A minibinder against a bacterial transcriptional regulator

The starting design was a helical minibinder of 92 residues, with its first helix laid across a bacterial transcriptional regulator and its second and fourth helices adding contacts alongside. All structures here were computed, and every effect on binding was a judgment drawn from a modelled interface, never a measurement.

Target: MKDLKNALDLENYIVNDLKTDEDIKLYLNANLKDYLEDGDFNSFCRALEIVIKAKDTVAGFAQKAGISRTHLYSIFKNEKEPKFSTVVKIFQELGYELEIA

Starting design: HKKKSKKAYLDILKKFRKVFEKEYNKIAKELDEDSEDFNKKLHEKLIDYLLEEGYISEEQYEELKELAKEKNAEDSHEVFKVLAIVLKKIAQ

Along the binder's first helix, K6, K14, K18 and E21 formed salt bridges, and L10 rested against target L18, D23 and L26. Binder R17 hydrogen-bonded to target N31 and S43, while binder F20 and F80 flanked target L10. Each variant was made from the incumbent, the best design so far, and compared with it. Replacements always refer to the binder.

K6I+K7P+R17N was predicted to weaken binding severely. No reliable bound arrangement emerged, so only the old contacts offered clues. Isoleucine could not keep the salt bridge to target D23, proline tends to disrupt helices, and asparagine was probably too short to reach arginine's partners.

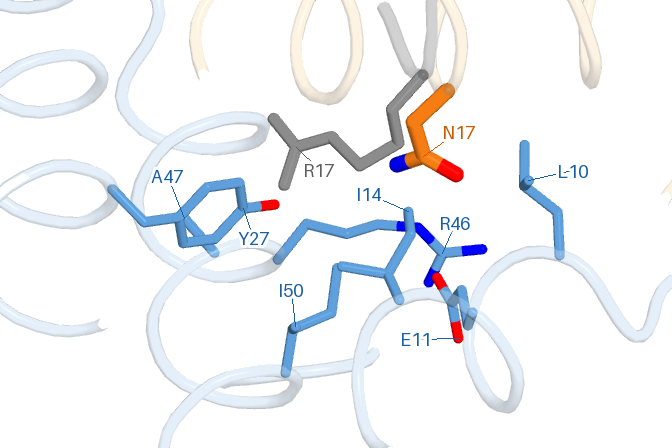
R17N among target L10, I14, Y27 and R46, with the old side chain gray, the new one orange and target residues blue. In every panel, a dashed line is a polar contact in that particular model; the text counts only contacts that most of the models share.

Y9R+Y24L+E33R was predicted to impair binding. Both arginines found salt bridges, position 9 with target D17 and position 33 with target D3. However, leucine gave up the tyrosine's contacts with target M1 and L4, and binder K18 lost its pairing with target D38. The new charge pairs apparently did not make up for those losses.

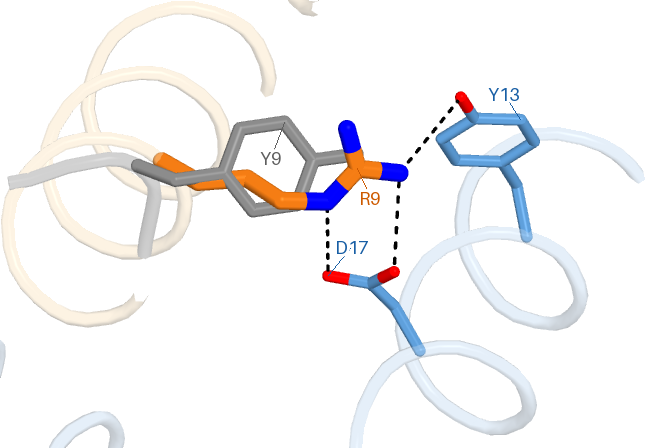
Y9R beside target Y13 and D17.

With K7F+N39S+F80L, predicted binding was reduced, and the binder's placement became uncertain. Binder F80 had covered target D9, L10 and Y13, and binder N39 had hydrogen-bonded to target N6. Smaller side chains may have fallen short at both sites, though phenylalanine next to target L26 could also have contributed.

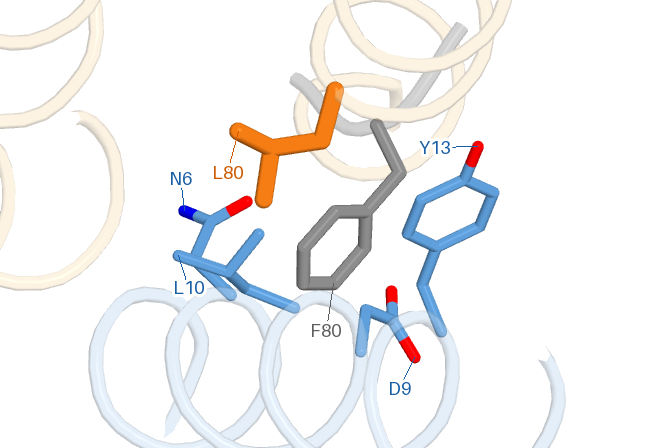
F80L with target N6, D9, L10 and Y13.

K6E+Y9F+E33K was predicted to weaken binding and gave no dependable complex. Glutamate put a negative charge where lysine had paired with target D23, and phenylalanine lacked the hydroxyl that had bonded to target D17. Either could have mattered on this acidic surface.

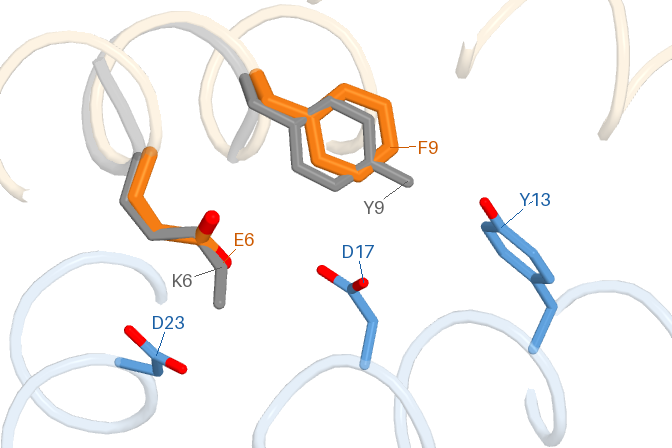
K6E and Y9F near target Y13, D17 and D23.

Predicted binding also fell with Y9F+E21V+E33A, whose position on the target was unresolved. The hydroxyl facing target D17 was again missing, valine could not form glutamate's salt bridge with target R46, and alanine offered less surface to target L4.

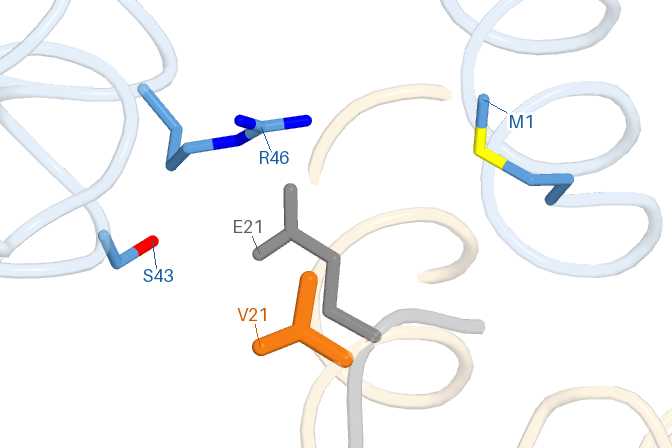
E21V near target M1, S43 and R46.

R17Y+E33P+L83M was predicted to impair binding. Tyrosine was unlikely to reproduce arginine's hydrogen bonds, and proline constrained the binder loop near target L4. Position 83 had made no lasting contact. Without a trustworthy complex, the cause remained open.

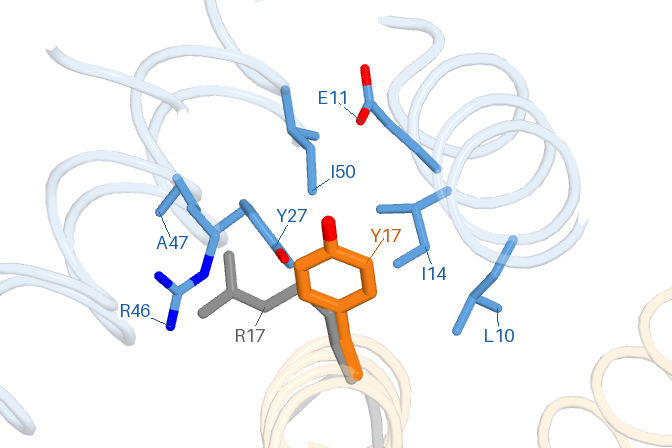
R17Y amid target E11, I14, Y27, R46 and I50.

For K7I+F20N+N25D, predicted binding dropped sharply, and the model could not place the binder with confidence. Binder F20 had lain against target M1, N6, A7 and L10. Swapping its ring for a small polar amide plausibly left that largely nonpolar patch poorly covered, whereas the other two positions had made more limited contacts.

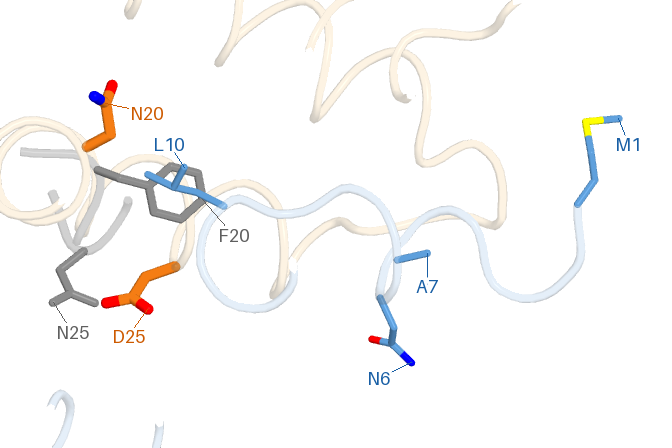
F20N and N25D with target M1, N6, A7 and L10.

L13F+L42A+S76N was predicted to weaken binding greatly, again without a settled arrangement. Binder S76 had hydrogen-bonded to target D9, but the two leucines had only grazed the target. Such modest contacts did not explain so large a loss.

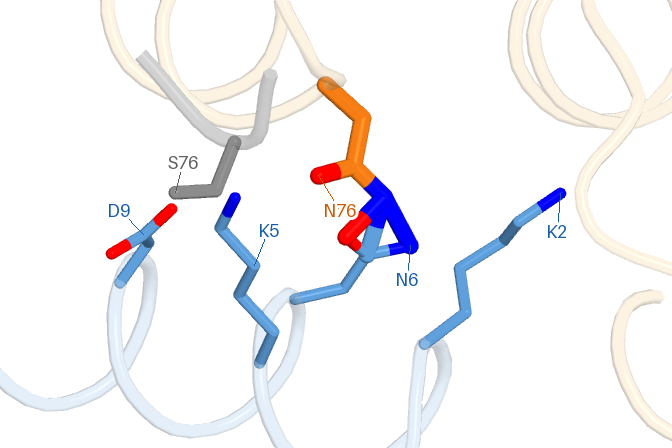
S76N near target K5, N6 and D9.

K14A+F20Y+H77N was predicted to strengthen binding greatly. Tyrosine kept the ring against target A7 and L10 while adding hydrogen bonds to the backbone of target N6 and A7. Alanine retained only the contact with target A30, but binder L10 and L13 now reached target Y27, and binder K15 took over the salt bridge to target D34. Removing the long lysine may have let the helix settle closer. Position 77 still just brushed target D9. No replacement could be credited alone, and all three were carried into the new incumbent.

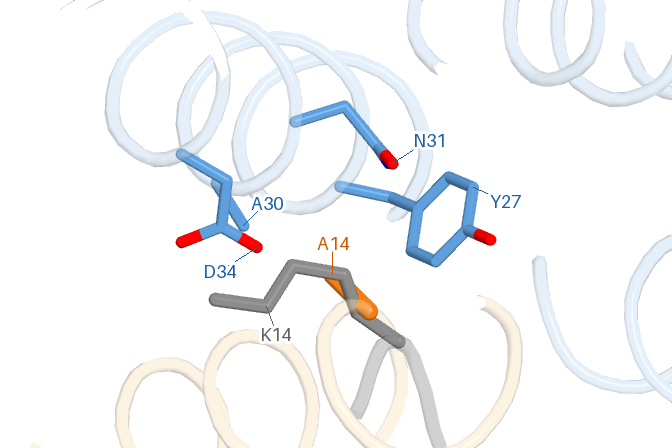
K14A facing target Y27, A30, N31 and D34.

R17S+E21D+S76N reduced predicted binding. Aspartate preserved the salt bridge to target R46, and position 76 was marginal before and after. The clearest change was at position 17, where serine lost arginine's hydrogen bonds to target Y27, N31 and S43, suggesting that this site needed reach.

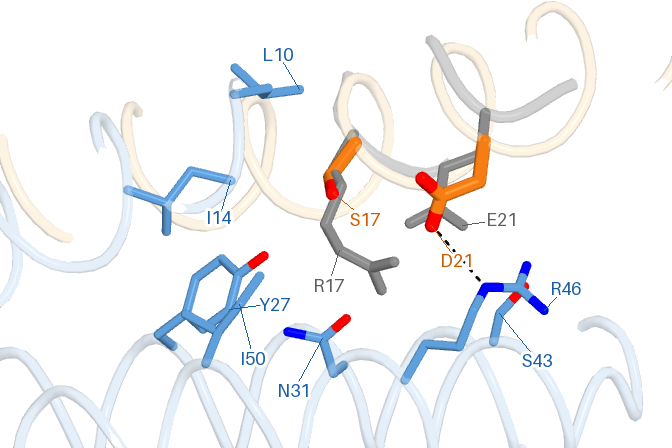
R17S and E21D with target Y27, N31, S43 and R46.

L10I+D11L+K88M was predicted to impair binding severely. Isoleucine kept leucine's partners, and the new leucine at position 11 met target A30. Methionine, however, gave up the salt bridge to target D17, while binder L13 lost target Y27 and binder A14 lost target A30. A shifted helix and a missing charge pair may both have contributed.

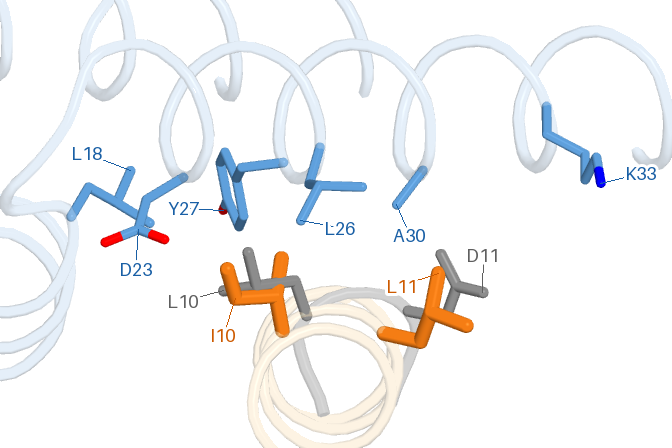
L10I and D11L beside target D23, L26, Y27 and A30.

With L13F+Y20W+N77R, predicted binding was much reduced. Tryptophan still covered target A7 and L10 but made none of tyrosine's backbone hydrogen bonds. Phenylalanine at position 13 exchanged target Y27 for target Y13, and arginine lay against target D9 without forming a salt bridge. The extra bulk seemed a poor substitute for specific contacts.

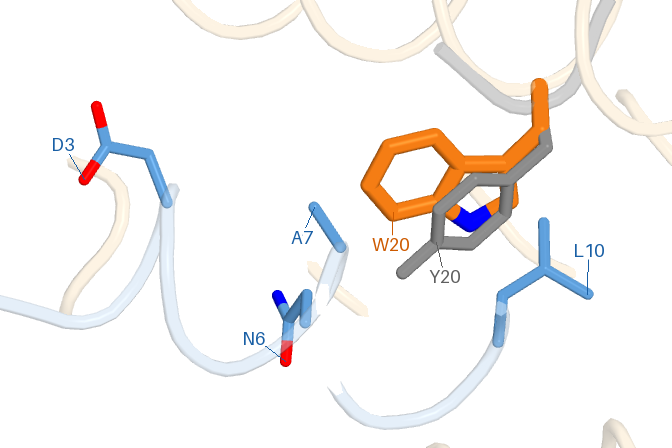
Y20W against target N6, A7 and L10.

Y9V+A14P+E21P was predicted to weaken binding drastically, and no credible complex was found. Proline lacks the backbone hydrogen that a helix needs for its internal bonding, so two within the main binding helix probably distorted it. Valine also removed the group that had bonded to target D17.

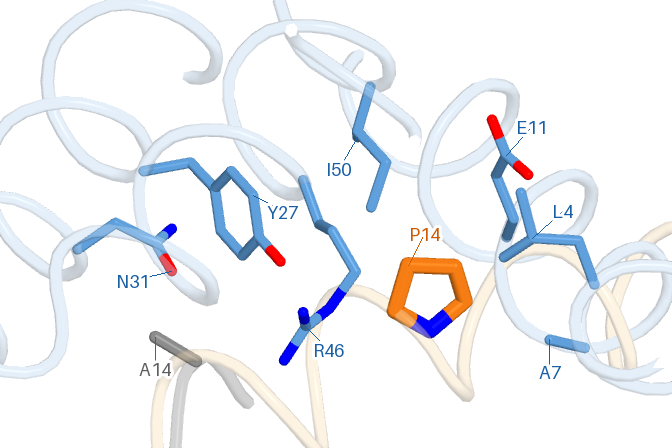
A14P, with the variant laid onto the earlier design's pose, shown with target E11, Y27 and N31.

L10F+S57T+A84L was predicted to improve binding. Phenylalanine kept target D23, L26 and Y27 and extended to target L18, plausibly filling that mostly hydrophobic site better. Leucine at position 84 stayed against target Y13, which binder F80 now also contacted, and binder N77 gained a hydrogen bond to target D9. Position 57 remained off the interface. The individual contributions could not be separated, and this variant became the incumbent.

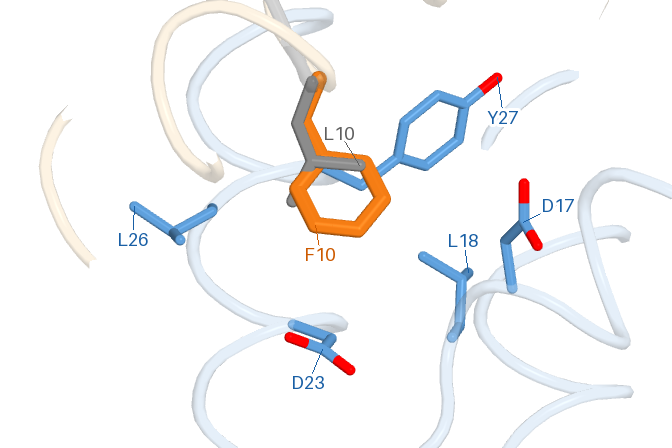
L10F among target L18, D23, L26 and Y27.

R17Y+E21L+N25E left predicted binding essentially unchanged. Tyrosine gave up arginine's hydrogen bonds but made its own to target E11 and lay against target I14, R46, A47 and I50. Leucine contacted target S43 and R46 and removed a negative charge close to target E11, while position 25 stayed out of contact. Gains and losses seemed to balance, so tyrosine was tolerable here despite its earlier showing in different company. The incumbent was retained.

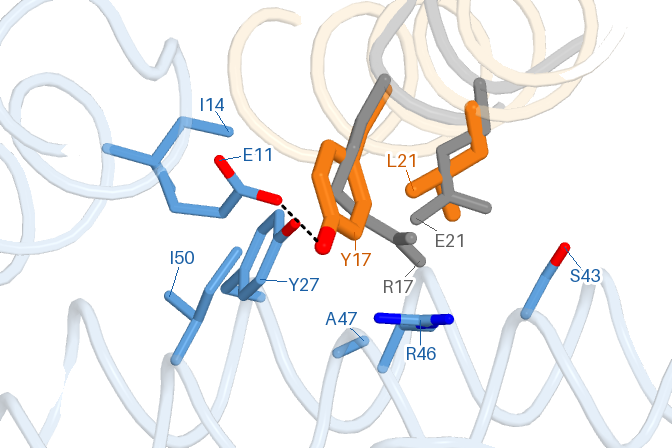
R17Y and E21L with target E11, I14, S43, R46 and I50.

K3R+R17L+Y20F was predicted to weaken binding heavily. Arginine at position 3 gained a salt bridge with target E22. Leucine and phenylalanine kept nonpolar contacts, but the hydrogen bonds from position 17 to target Y27, N31 and S43 vanished, as did that from position 20 to the backbone of target A7. Hydrophobic contact alone appeared insufficient for this pair of sites.

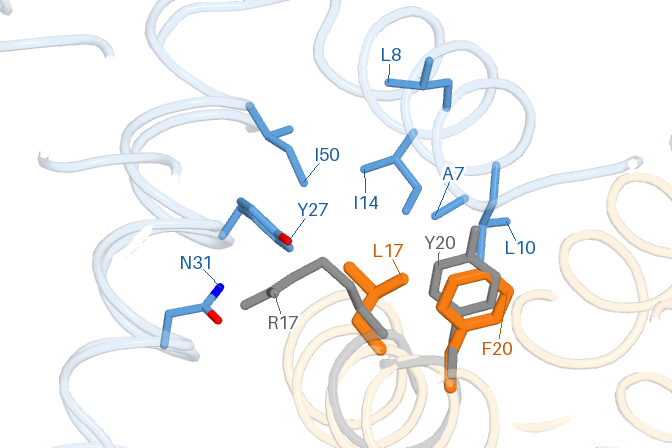
R17L and Y20F with target A7, L10, I14, Y27 and N31.

Predicted binding declined with A14V+K18E+N39K. Valine touched more of the target than alanine had, including Y27 and N31. Glutamate bonded to target S43 but replaced a salt bridge to target D38 with likely repulsion from target D34, D38 and D40. Lysine at position 39 lost the hydrogen bond to target N6, and binder N77 parted from target D9.

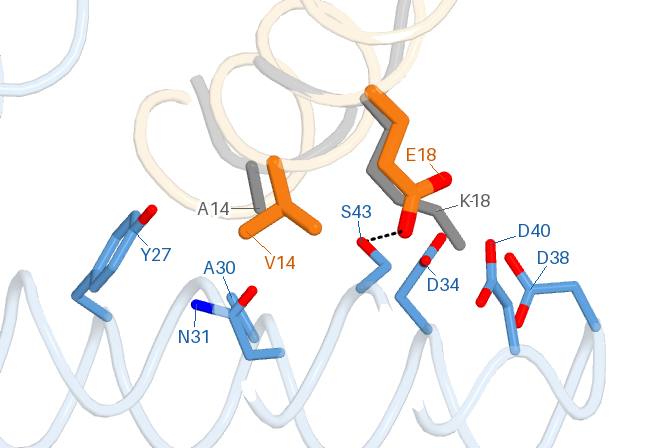
K18E and A14V facing target Y27, A30, D34, D38 and D40.

L13H+E21I+E78K was predicted to impair binding markedly. The more polar histidine kept target I14 and reached target L10 but lost target Y27, and isoleucine scarcely reached target R46. Position 78 had been peripheral throughout. Binder R17 also lost target I14 and binder N77 lost target D9, suggesting a disturbance that spread beyond the replaced residues.

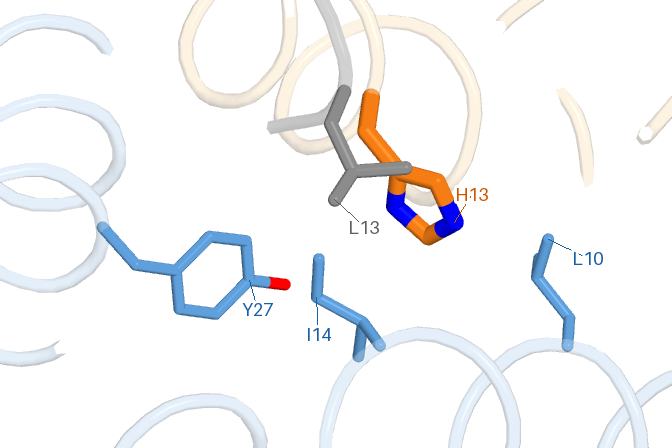
L13H between target L10, I14 and Y27.

The best design overall carried L10F+K14A+F20Y+S57T+H77N+A84L. It had a confidently modelled interface and was predicted to bind far better than the starting design.

Final design: HKKKSKKAYFDILAKFRKVYEKEYNKIAKELDEDSEDFNKKLHEKLIDYLLEEGYITEEQYEELKELAKEKNAEDSNEVFKVLLIVLKKIAQ

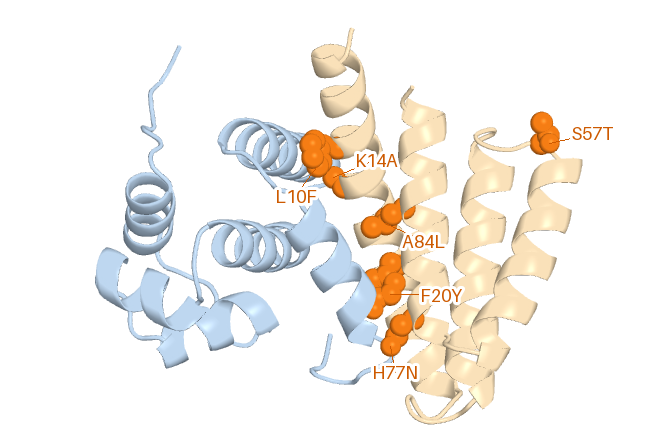
The final complex, with the target pale blue, the binder pale orange and side chains that differ from the start as orange spheres.

For this target, the predictions favor an unbroken first helix with hydrophobic contacts and well-placed hydrogen bonds, although replacements always came in groups and each preference is an inference. They favor phenylalanine at binder position 10 against target L18, L26 and Y27, leucine at 13 against target I14 and Y27, and a small alanine at 14 opposite target A30. Binder position 17 suits a long side chain with a polar tip, either arginine or, in one setting, tyrosine. Position 20 suits tyrosine, which covers target L10 while bonding to the backbone of target A7.

Around this core, the predictions favor binder lysines at 6, 15, 18 and 88 facing the target's acidic residues, and hydrogen-bonding groups at 9, 39 and 77 for target D17, N6 and D9 respectively. Hydrophobic side chains at binder positions 80 and 84 cover target Y13. The predictions disfavor prolines in the first helix, acidic replacements at 6 or 18, short or purely nonpolar side chains at 17, and giving up the tyrosine hydroxyl at 20.